Mutational analysis of a nanobody against methyltransferase type 11

The target was methyltransferase type 11 from Cytophagales.

Target sequence: MEISKAAELIRFNFPDEIQLWADLGCGSGTFTYALATHLSANSTIYAMDLTSNQLVDSYANVSIEFIQSDFTSGIQLLPELHGVLMANSLHFMEDKRVFLSQLKMKLTSGRRQLLLVEYDTDNGNAWVPFPVSYSSLQKLMAIVGCIKLEKIGEMPSAYQGSMYAALISF

Starting nanobody, numbered sequentially along the chain: EVQLQASGGGLVQPGGSLRLSCAASGITFSTYFMSWYRQAPGKQREVVATISGRGTTWYQDSVEGRFTISRDMAKNTVYLQMNSLKPEDTAVYFCNAKDESDLDLQYWGQGTQVTVSS

In silico complex, binder last:
């Protein structure tokens, strides 16, 4: 996926202030860079992945700090955040409730936002072991608790059906 | 340019073993799922085994316990060790790479024939 397509998928009315965000499970950085195009200049993205990668340290005037860690435990290494991005990474967690509750506690500044990109299916496979459709996300967030959940984008996927982007405010 | 070069196929008797190799170039190996697929004559291509960038493995039920997927990050190569081979394992085997963040972004190697026959 091109960075421009990823940026359109996750577009919303981002705050104008300097932001601290994390990208948990950043992979090759496509969505890290997409997020950077939306954040105010001099904002910082903490990009976390278990495997090493070569991300640039600045994109679209946003600083990118790569942290090699398992995000399920490594979230404790991060400062207080305004937002978190999880693009195609929540579906690796079987027990999402505990993790999302921990993540909610880390979001203590600003609008306290979680931005998710996932496949809109509940049928798991080798690559998407613990999927979360948008309807299942609604049920999950009713249990975890949030102020607002909205689908902010969707796009077809040649791999499987469609992808959605969801914005969660705590 | 991304290239996946599969090799190691051949003819083997039932109960025998083969090791397939897939050398990859042009991708960041640690951020891709590497998979082996197979296609028997007249059948659809099916995934046999997958290994993630972090090393987590998955196997199709019919090969679990007999096949082992592994990788060498320094050589950018993924392997499929196939033990206790059966006639129903006869197929063309393909390696595949899928971006972990975008499963639409994928690459295929050319196939290597595996034939299990007495």
């Amino acid at each position: 996926m091109e960075i421009s397509k990823a940026a359109e998928l996750i577009r919303f009315n981002f705050p104008d202030e300097i932001q601290l965000w994390a990208d948990l499970g950043c992979g090759s950085g496509t969505f890290t860079y997409a997020l950077a195009t939306h954040l105010s200049a001099n904002s910082t993205i903490y990009a976390m992945d278990l495997t090493s990668n070569q991300l640039v340290d600045s994109y679209a005037n946003v600083s990118i700090e790569f942290i090699q860690s398992d995000f399920t435990s490594g979230i404790q290494l991060l400062p207080e955040l305004h937002g978190v991005l999880m693009a195609n990474s929540l579906h690796f967690m079987e027990d999402k409730r505990v993790f999302l509750s921990q993540l909610k506690m880390k979001l203590t500044s600003g609008r306290r936002q979680l931005l998710l990109v996932e496949y809109d299916t509940d049928n798991g496979n080798a690559w998407v072991p613990f999927p979360v459709s948008y309807s299942s996300l609604q049920k999950l967030m009713a249990i975890v608790g949030c102020i607002k959940l909205e689908k902010i984008g969707e796009m077809p996927s040649a791999y499987q059906g469609s992808m959605y982007a969801a914005l969660i405010s705590f | 340019e991304v290239q996946l070069q599969a090799s190691g196929g051949g003819l083997v008797q039932p109960g025998g073993s083969l090791r397939l190799s897939c050398a990859a170039s042009g991708i960041t190996f640690s951020t891709y799922f590497m998979s082996w697929y197979r296609q028997a004559p007249g059948k659809q291509r099916e995934v046999v085994a997958t290994i993630s960038g972090r090393g987590t493995t998955w196997y199709q039920d019919s090969v679990e316990g007999r096949f082992t997927i592994s990788r060498d990050m320094a050589k950018n190569t993924v392997y499929l060790q196939m033990n206790s081979l059966k006639p129903e394992d006869t197929a063309v085997y393909f390696c595949n790479a899928k971006d972990e963040s975008d499963l639409d972004l994928q690459y295929w190697g050319q196939g290597t024939q595996v034939t299990v026959s007495s």

All structures and effects on binding were computed predictions, not measurements.

(1) Mutant D99L+D104S was predicted to be strongly affinity-lowering, and the starting design remained the incumbent. In the binder's CDR3, D99 had only grazed target S28, whereas D104 had hydrogen-bonded to target S157 and the backbone of target A158 and Y159. The mutant could not be placed reliably. Loss of the D104 network was a plausible cause, although neither mutation was tested alone.

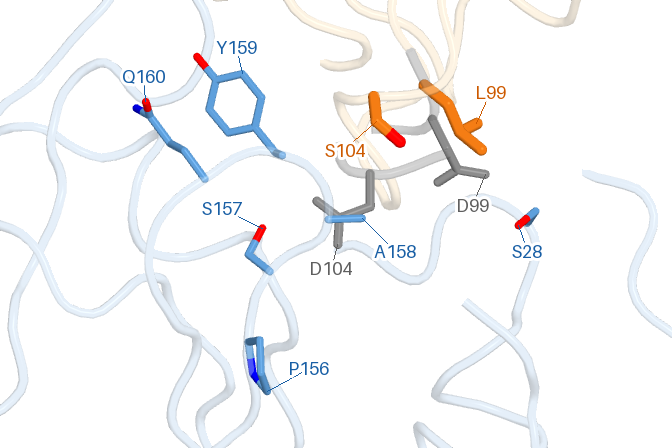
D99L+D104S near target S28 and S157 to Y159, with old side chains gray, new ones orange and target residues blue. These views use one predicted model apiece and draw its polar contacts as dashes; the description keeps to bonds found in a majority of the models.

(2) With D99E+S101R, the binder was expected to bind much more tightly, and this mutant became the incumbent. The longer E99 hydrogen-bonded to the side chain and backbone of target S28. R101 kept the serine's backbone bond to target N88, and added a salt bridge to target D49, a hydrogen bond to the target G25 backbone and packing against target G25 and F92. Binder T50 also gained a hydrogen bond to target W127. Greater reach at either position may have helped.

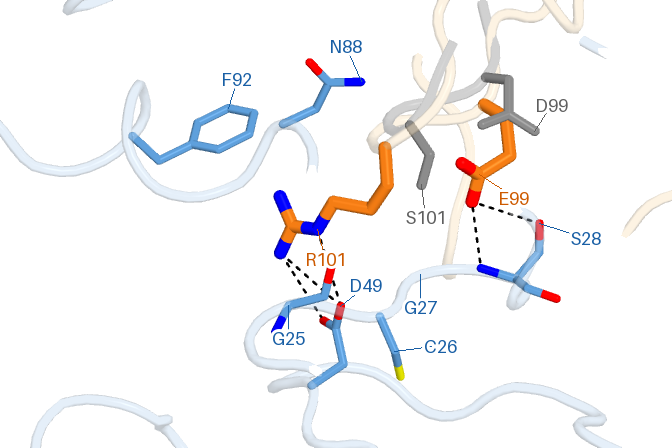
D99E+S101R with target G25, S28, D49, N88 and F92.

(3) The E100V mutant showed better predicted binding and was carried forward. Both side chains at this CDR3 position only brushed target N88 and F92, so the contacts did not explain the gain.

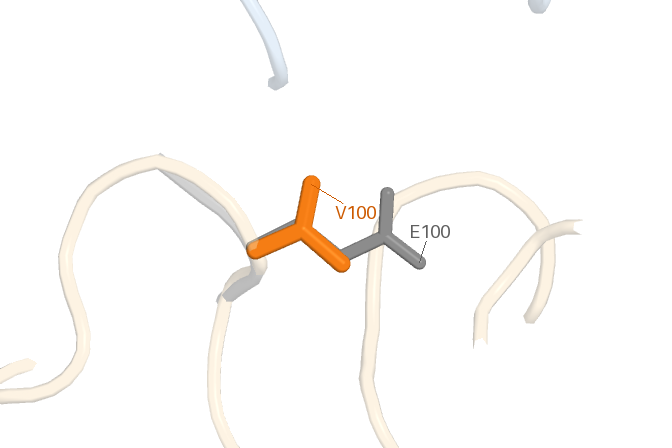
E100V, with no target residue near enough to be drawn.

(4) Model output for F33L+D102K indicated severely impaired binding, and the incumbent stood. F33 in CDR1 had rested against target F92 and W127, and D102 in CDR3 had hydrogen-bonded to the target M1 backbone. No reliable binding mode emerged. Either removal of the aromatic ring or reversal of the charge could have been responsible.

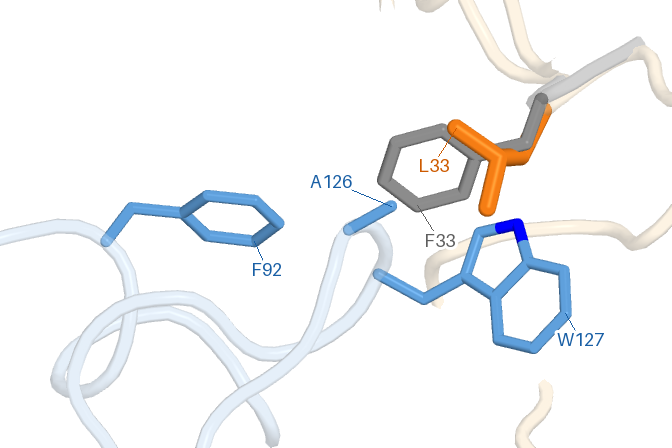
F33L laid onto the earlier design's pose, with target F92, A126 and W127.

(5) Mutant V100E+R101K was computed to be affinity-lowering and was discarded. E100 made no persistent contact. K101 hydrogen-bonded to the backbone of target G25 and A87 but lacked arginine's packing and its salt bridge to target D49, and binder S30 and E99 lost hydrogen bonds. Because V100E undid an earlier gain, lysine alone could not be blamed.

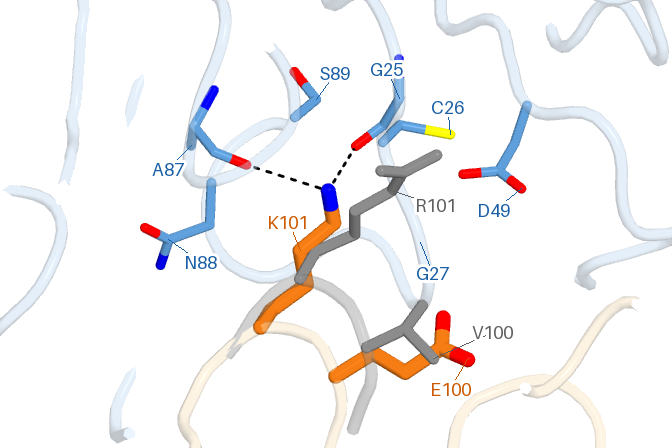
V100E+R101K with target G25, D49, A87 and N88.

(6) With S35H+R101Y, the binder was expected to bind far less tightly, and neither mutation was kept. Y101 packed much as arginine had, but without the bonds to target D49 and G25. In CDR1, H35 lay against target W127, which S35 had scarcely reached in the incumbent, while binder Y37, K98 and L103 lost their packing on that ring. Both crowding and the missing charge may have contributed.

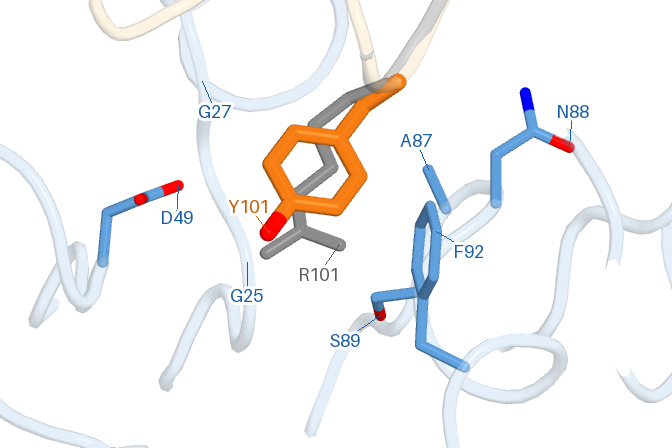
R101Y with target G25, D49, N88 and F92.

(7) The R101Y+D104Y mutant showed much poorer predicted binding and was rejected. Y101 again lacked the salt bridge. Y104 contacted target M1 and A158 and bonded to the target P156 backbone, but gave up the aspartate's hydrogen bonds to target S157, A158 and Y159. Binder S30 and R54 also lost contacts. Aromatic packing appeared to be a poor substitute for these polar interactions.

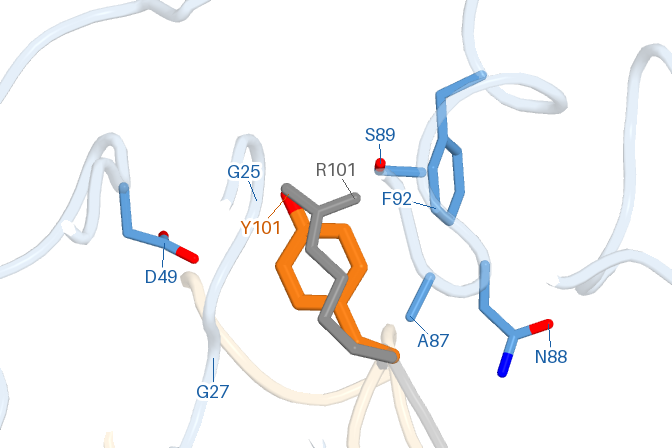
R101Y among target G27, D49, S89 and F92.

(8) Model output for S35D+W58F indicated improved binding, making this the incumbent. D35 turned a marginal contact with target W127 into packing and a hydrogen bond, consistent with a short carboxylate accepting the indole NH. In CDR2, F58 covered target A126 as tryptophan had. The contacts pointed to D35, but its effect was not isolated.

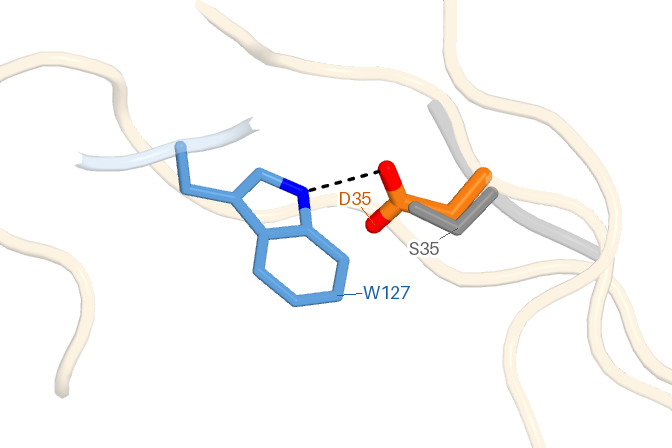
S35D beside target W127.

(9) Mutant G53P+R101G was predicted to be affinity-lowering and was not retained. Position 53 in CDR2 stayed at the fringe of target T51. G101 preserved only the backbone bond to target N88, which needs no side chain. Loss of the arginine contacts was a likely cost, though proline may also have strained CDR2.

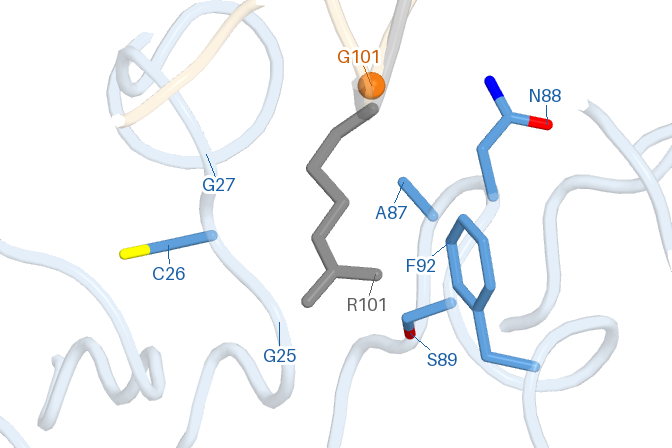
R101G with target G25, N88, S89 and F92.

(10) With R54V+V100T, the binder was expected to bind more tightly, and both mutations were adopted. V54 in CDR2 and T100 packed against target L50 and F92, respectively, as their predecessors did in the incumbent. The new contacts arose in CDR1, where T28 and T31 met target N53, and S30 traded packing on target T51 for another hydrogen bond to target S52. Valine may suit the nonpolar leucine, but the individual contributions were unresolved.

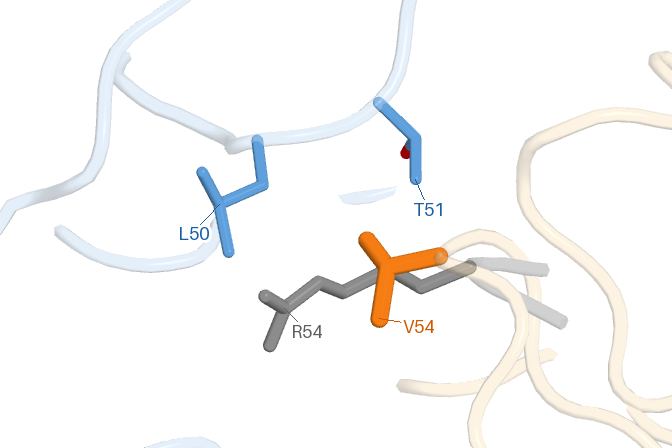
R54V with target L50 and T51.

(11) The F58I+T100I mutant showed far poorer modelled binding, leaving the incumbent in place. I58 still touched target A126, whereas I100 contacted target G27 instead of F92. Binder V54 gained contact with target T51, and binder T28 left target N53. Isoleucine may have been too bulky at position 100, or a poor replacement for the ring at 58.

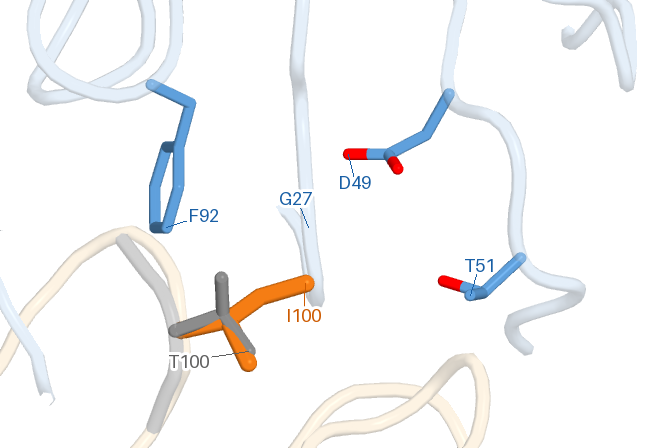
T100I with target G27, D49, T51 and F92.

(12) Model output for D35I+R101K indicated impaired binding, and the mutant was dropped. I35 packed against target W127 without the aspartate's hydrogen bond, and binder Y37 lost contact with that ring. Here K101 retained the salt bridge to target D49, but not arginine's bonds to the backbone of target G25 and N88. Preserving the charge pair was evidently not enough to offset the other changes.

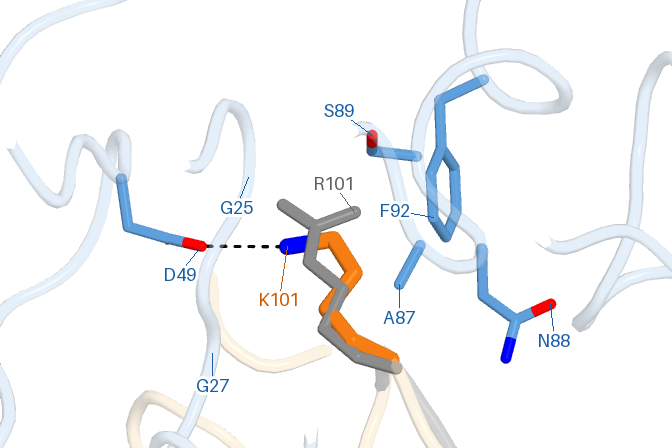
R101K with target G25, D49, N88 and F92.

(13) Mutant V54R+R101S was computed to be sharply affinity-lowering and was set aside. R54 still lay against target L50, but the CDR1 contacts gained in mutant 10 disappeared. S101 bonded to the target C26 backbone and no longer engaged target D49 or G25. Both mutations restored starting residues, and either could have contributed to the decline.

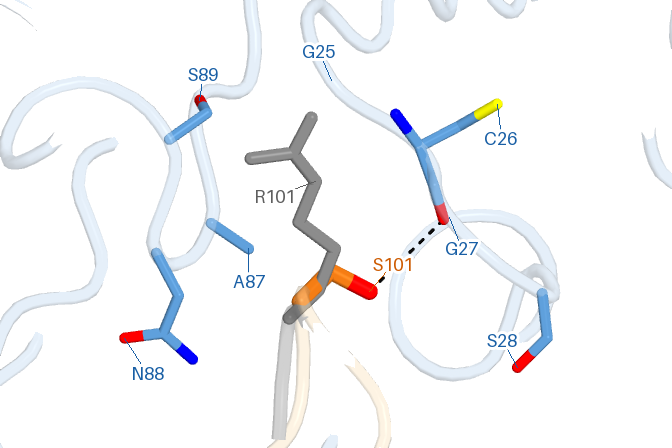
R101S with target G25, C26 and N88.

(14) With T31N+R101T, the binder was expected to bind less tightly, so the incumbent was kept. N31 in CDR1 exchanged packing against target G27, S28 and N53 for a hydrogen bond to target T51. T101 held only the backbone bond to target N88, suggesting again that a short, neutral residue could not stand in for arginine.

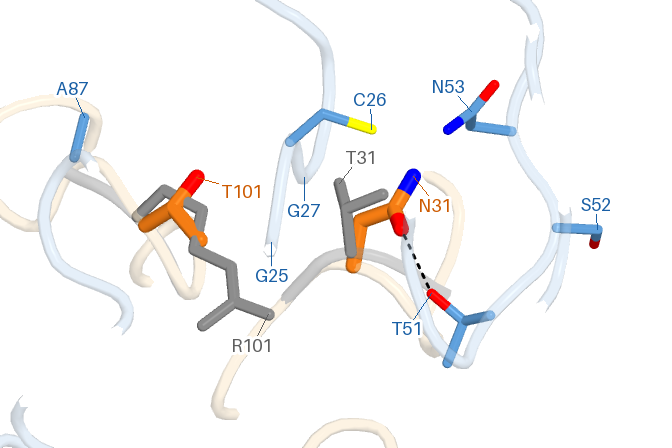
T31N+R101T with target G25, G27, T51 and N53.

(15) The S30G+D102E mutant showed poorer predicted binding and was not carried forward. G30 kept its backbone bond to target T51 but lost the hydrogen bonds to target S52, and binder T28 and T31 parted from target N53. E102 maintained the contacts with target M1 and added packing and a hydrogen bond to target T30. The CDR1 losses may have outweighed these additions.

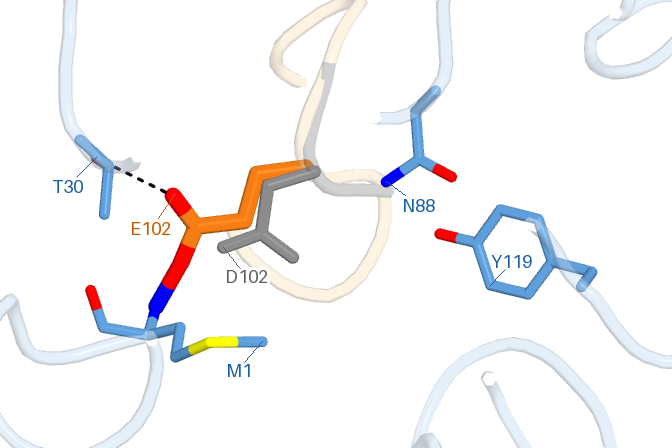
D102E with target M1, T30, N88 and Y119.

(16) Model output for D35E indicated greatly impaired binding, and D35 was retained. E35 still packed against and hydrogen-bonded to target W127, yet binder Y37 lost that ring, binder T28 lost target N53, and binder S30 lost a bond to target S52. With the charge unchanged, the extra methylene probably disturbed a close fit. Histidine and isoleucine here had likewise coincided with loss of the Y37 contact.

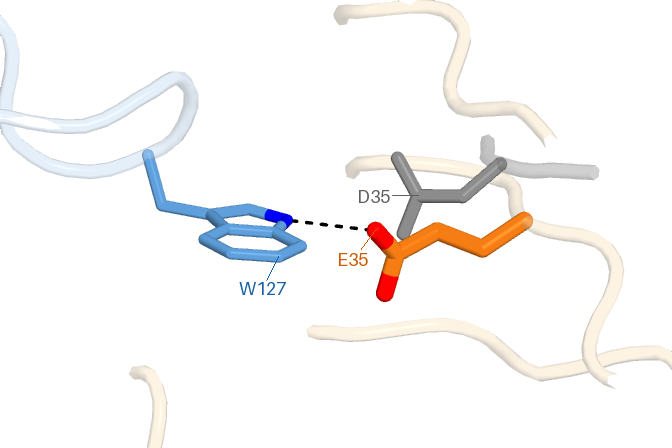
D35E beside target W127.

The best design was mutant 10, which carried S35D+R54V+W58F+D99E+E100T+S101R relative to the start. It was predicted to bind far better than the starting nanobody, with a confidently modelled interface.

Final sequence: EVQLQASGGGLVQPGGSLRLSCAASGITFSTYFMDWYRQAPGKQREVVATISGVGTTFYQDSVEGRFTISRDMAKNTVYLQMNSLKPEDTAVYFCNAKETRDLDLQYWGQGTQVTVSS

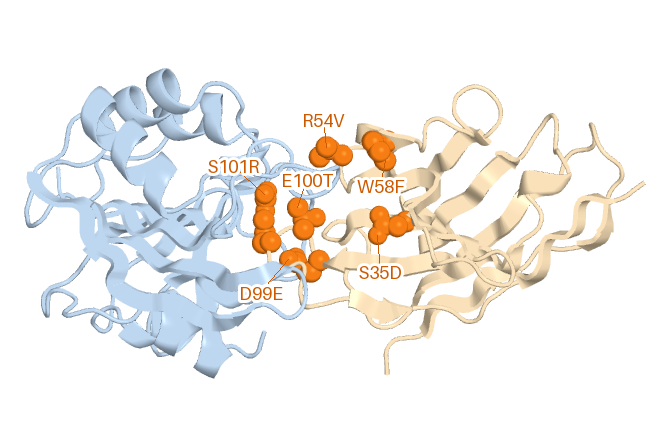
The final complex, with the target pale blue, the binder pale orange and side chains that differ from the start as orange spheres.

The predictions favored a binder that surrounded target W127 with F33, Y37, V47, K98 and L103 and offered it hydrogen bonds from the short D35 and T50. In CDR3 they favored arginine at 101 for target D49 and nearby backbone, glutamate at 99 for target S28, valine or threonine at 100 beside target F92, and aspartates at 102 and 104 for target M1 and S157 to Y159. Small hydroxyl-bearing residues at binder 28, 30 and 31 suited the target T51 to N53 loop, while V54 and aromatic F58 covered target L50 and A126.

The predictions disfavored glutamate at binder 35 or 100, the only preferences isolated by single mutations. Paired mutations also argued against other large residues at 35, any tested replacement of R101, and removal of the F33 ring or the D104 carboxylate.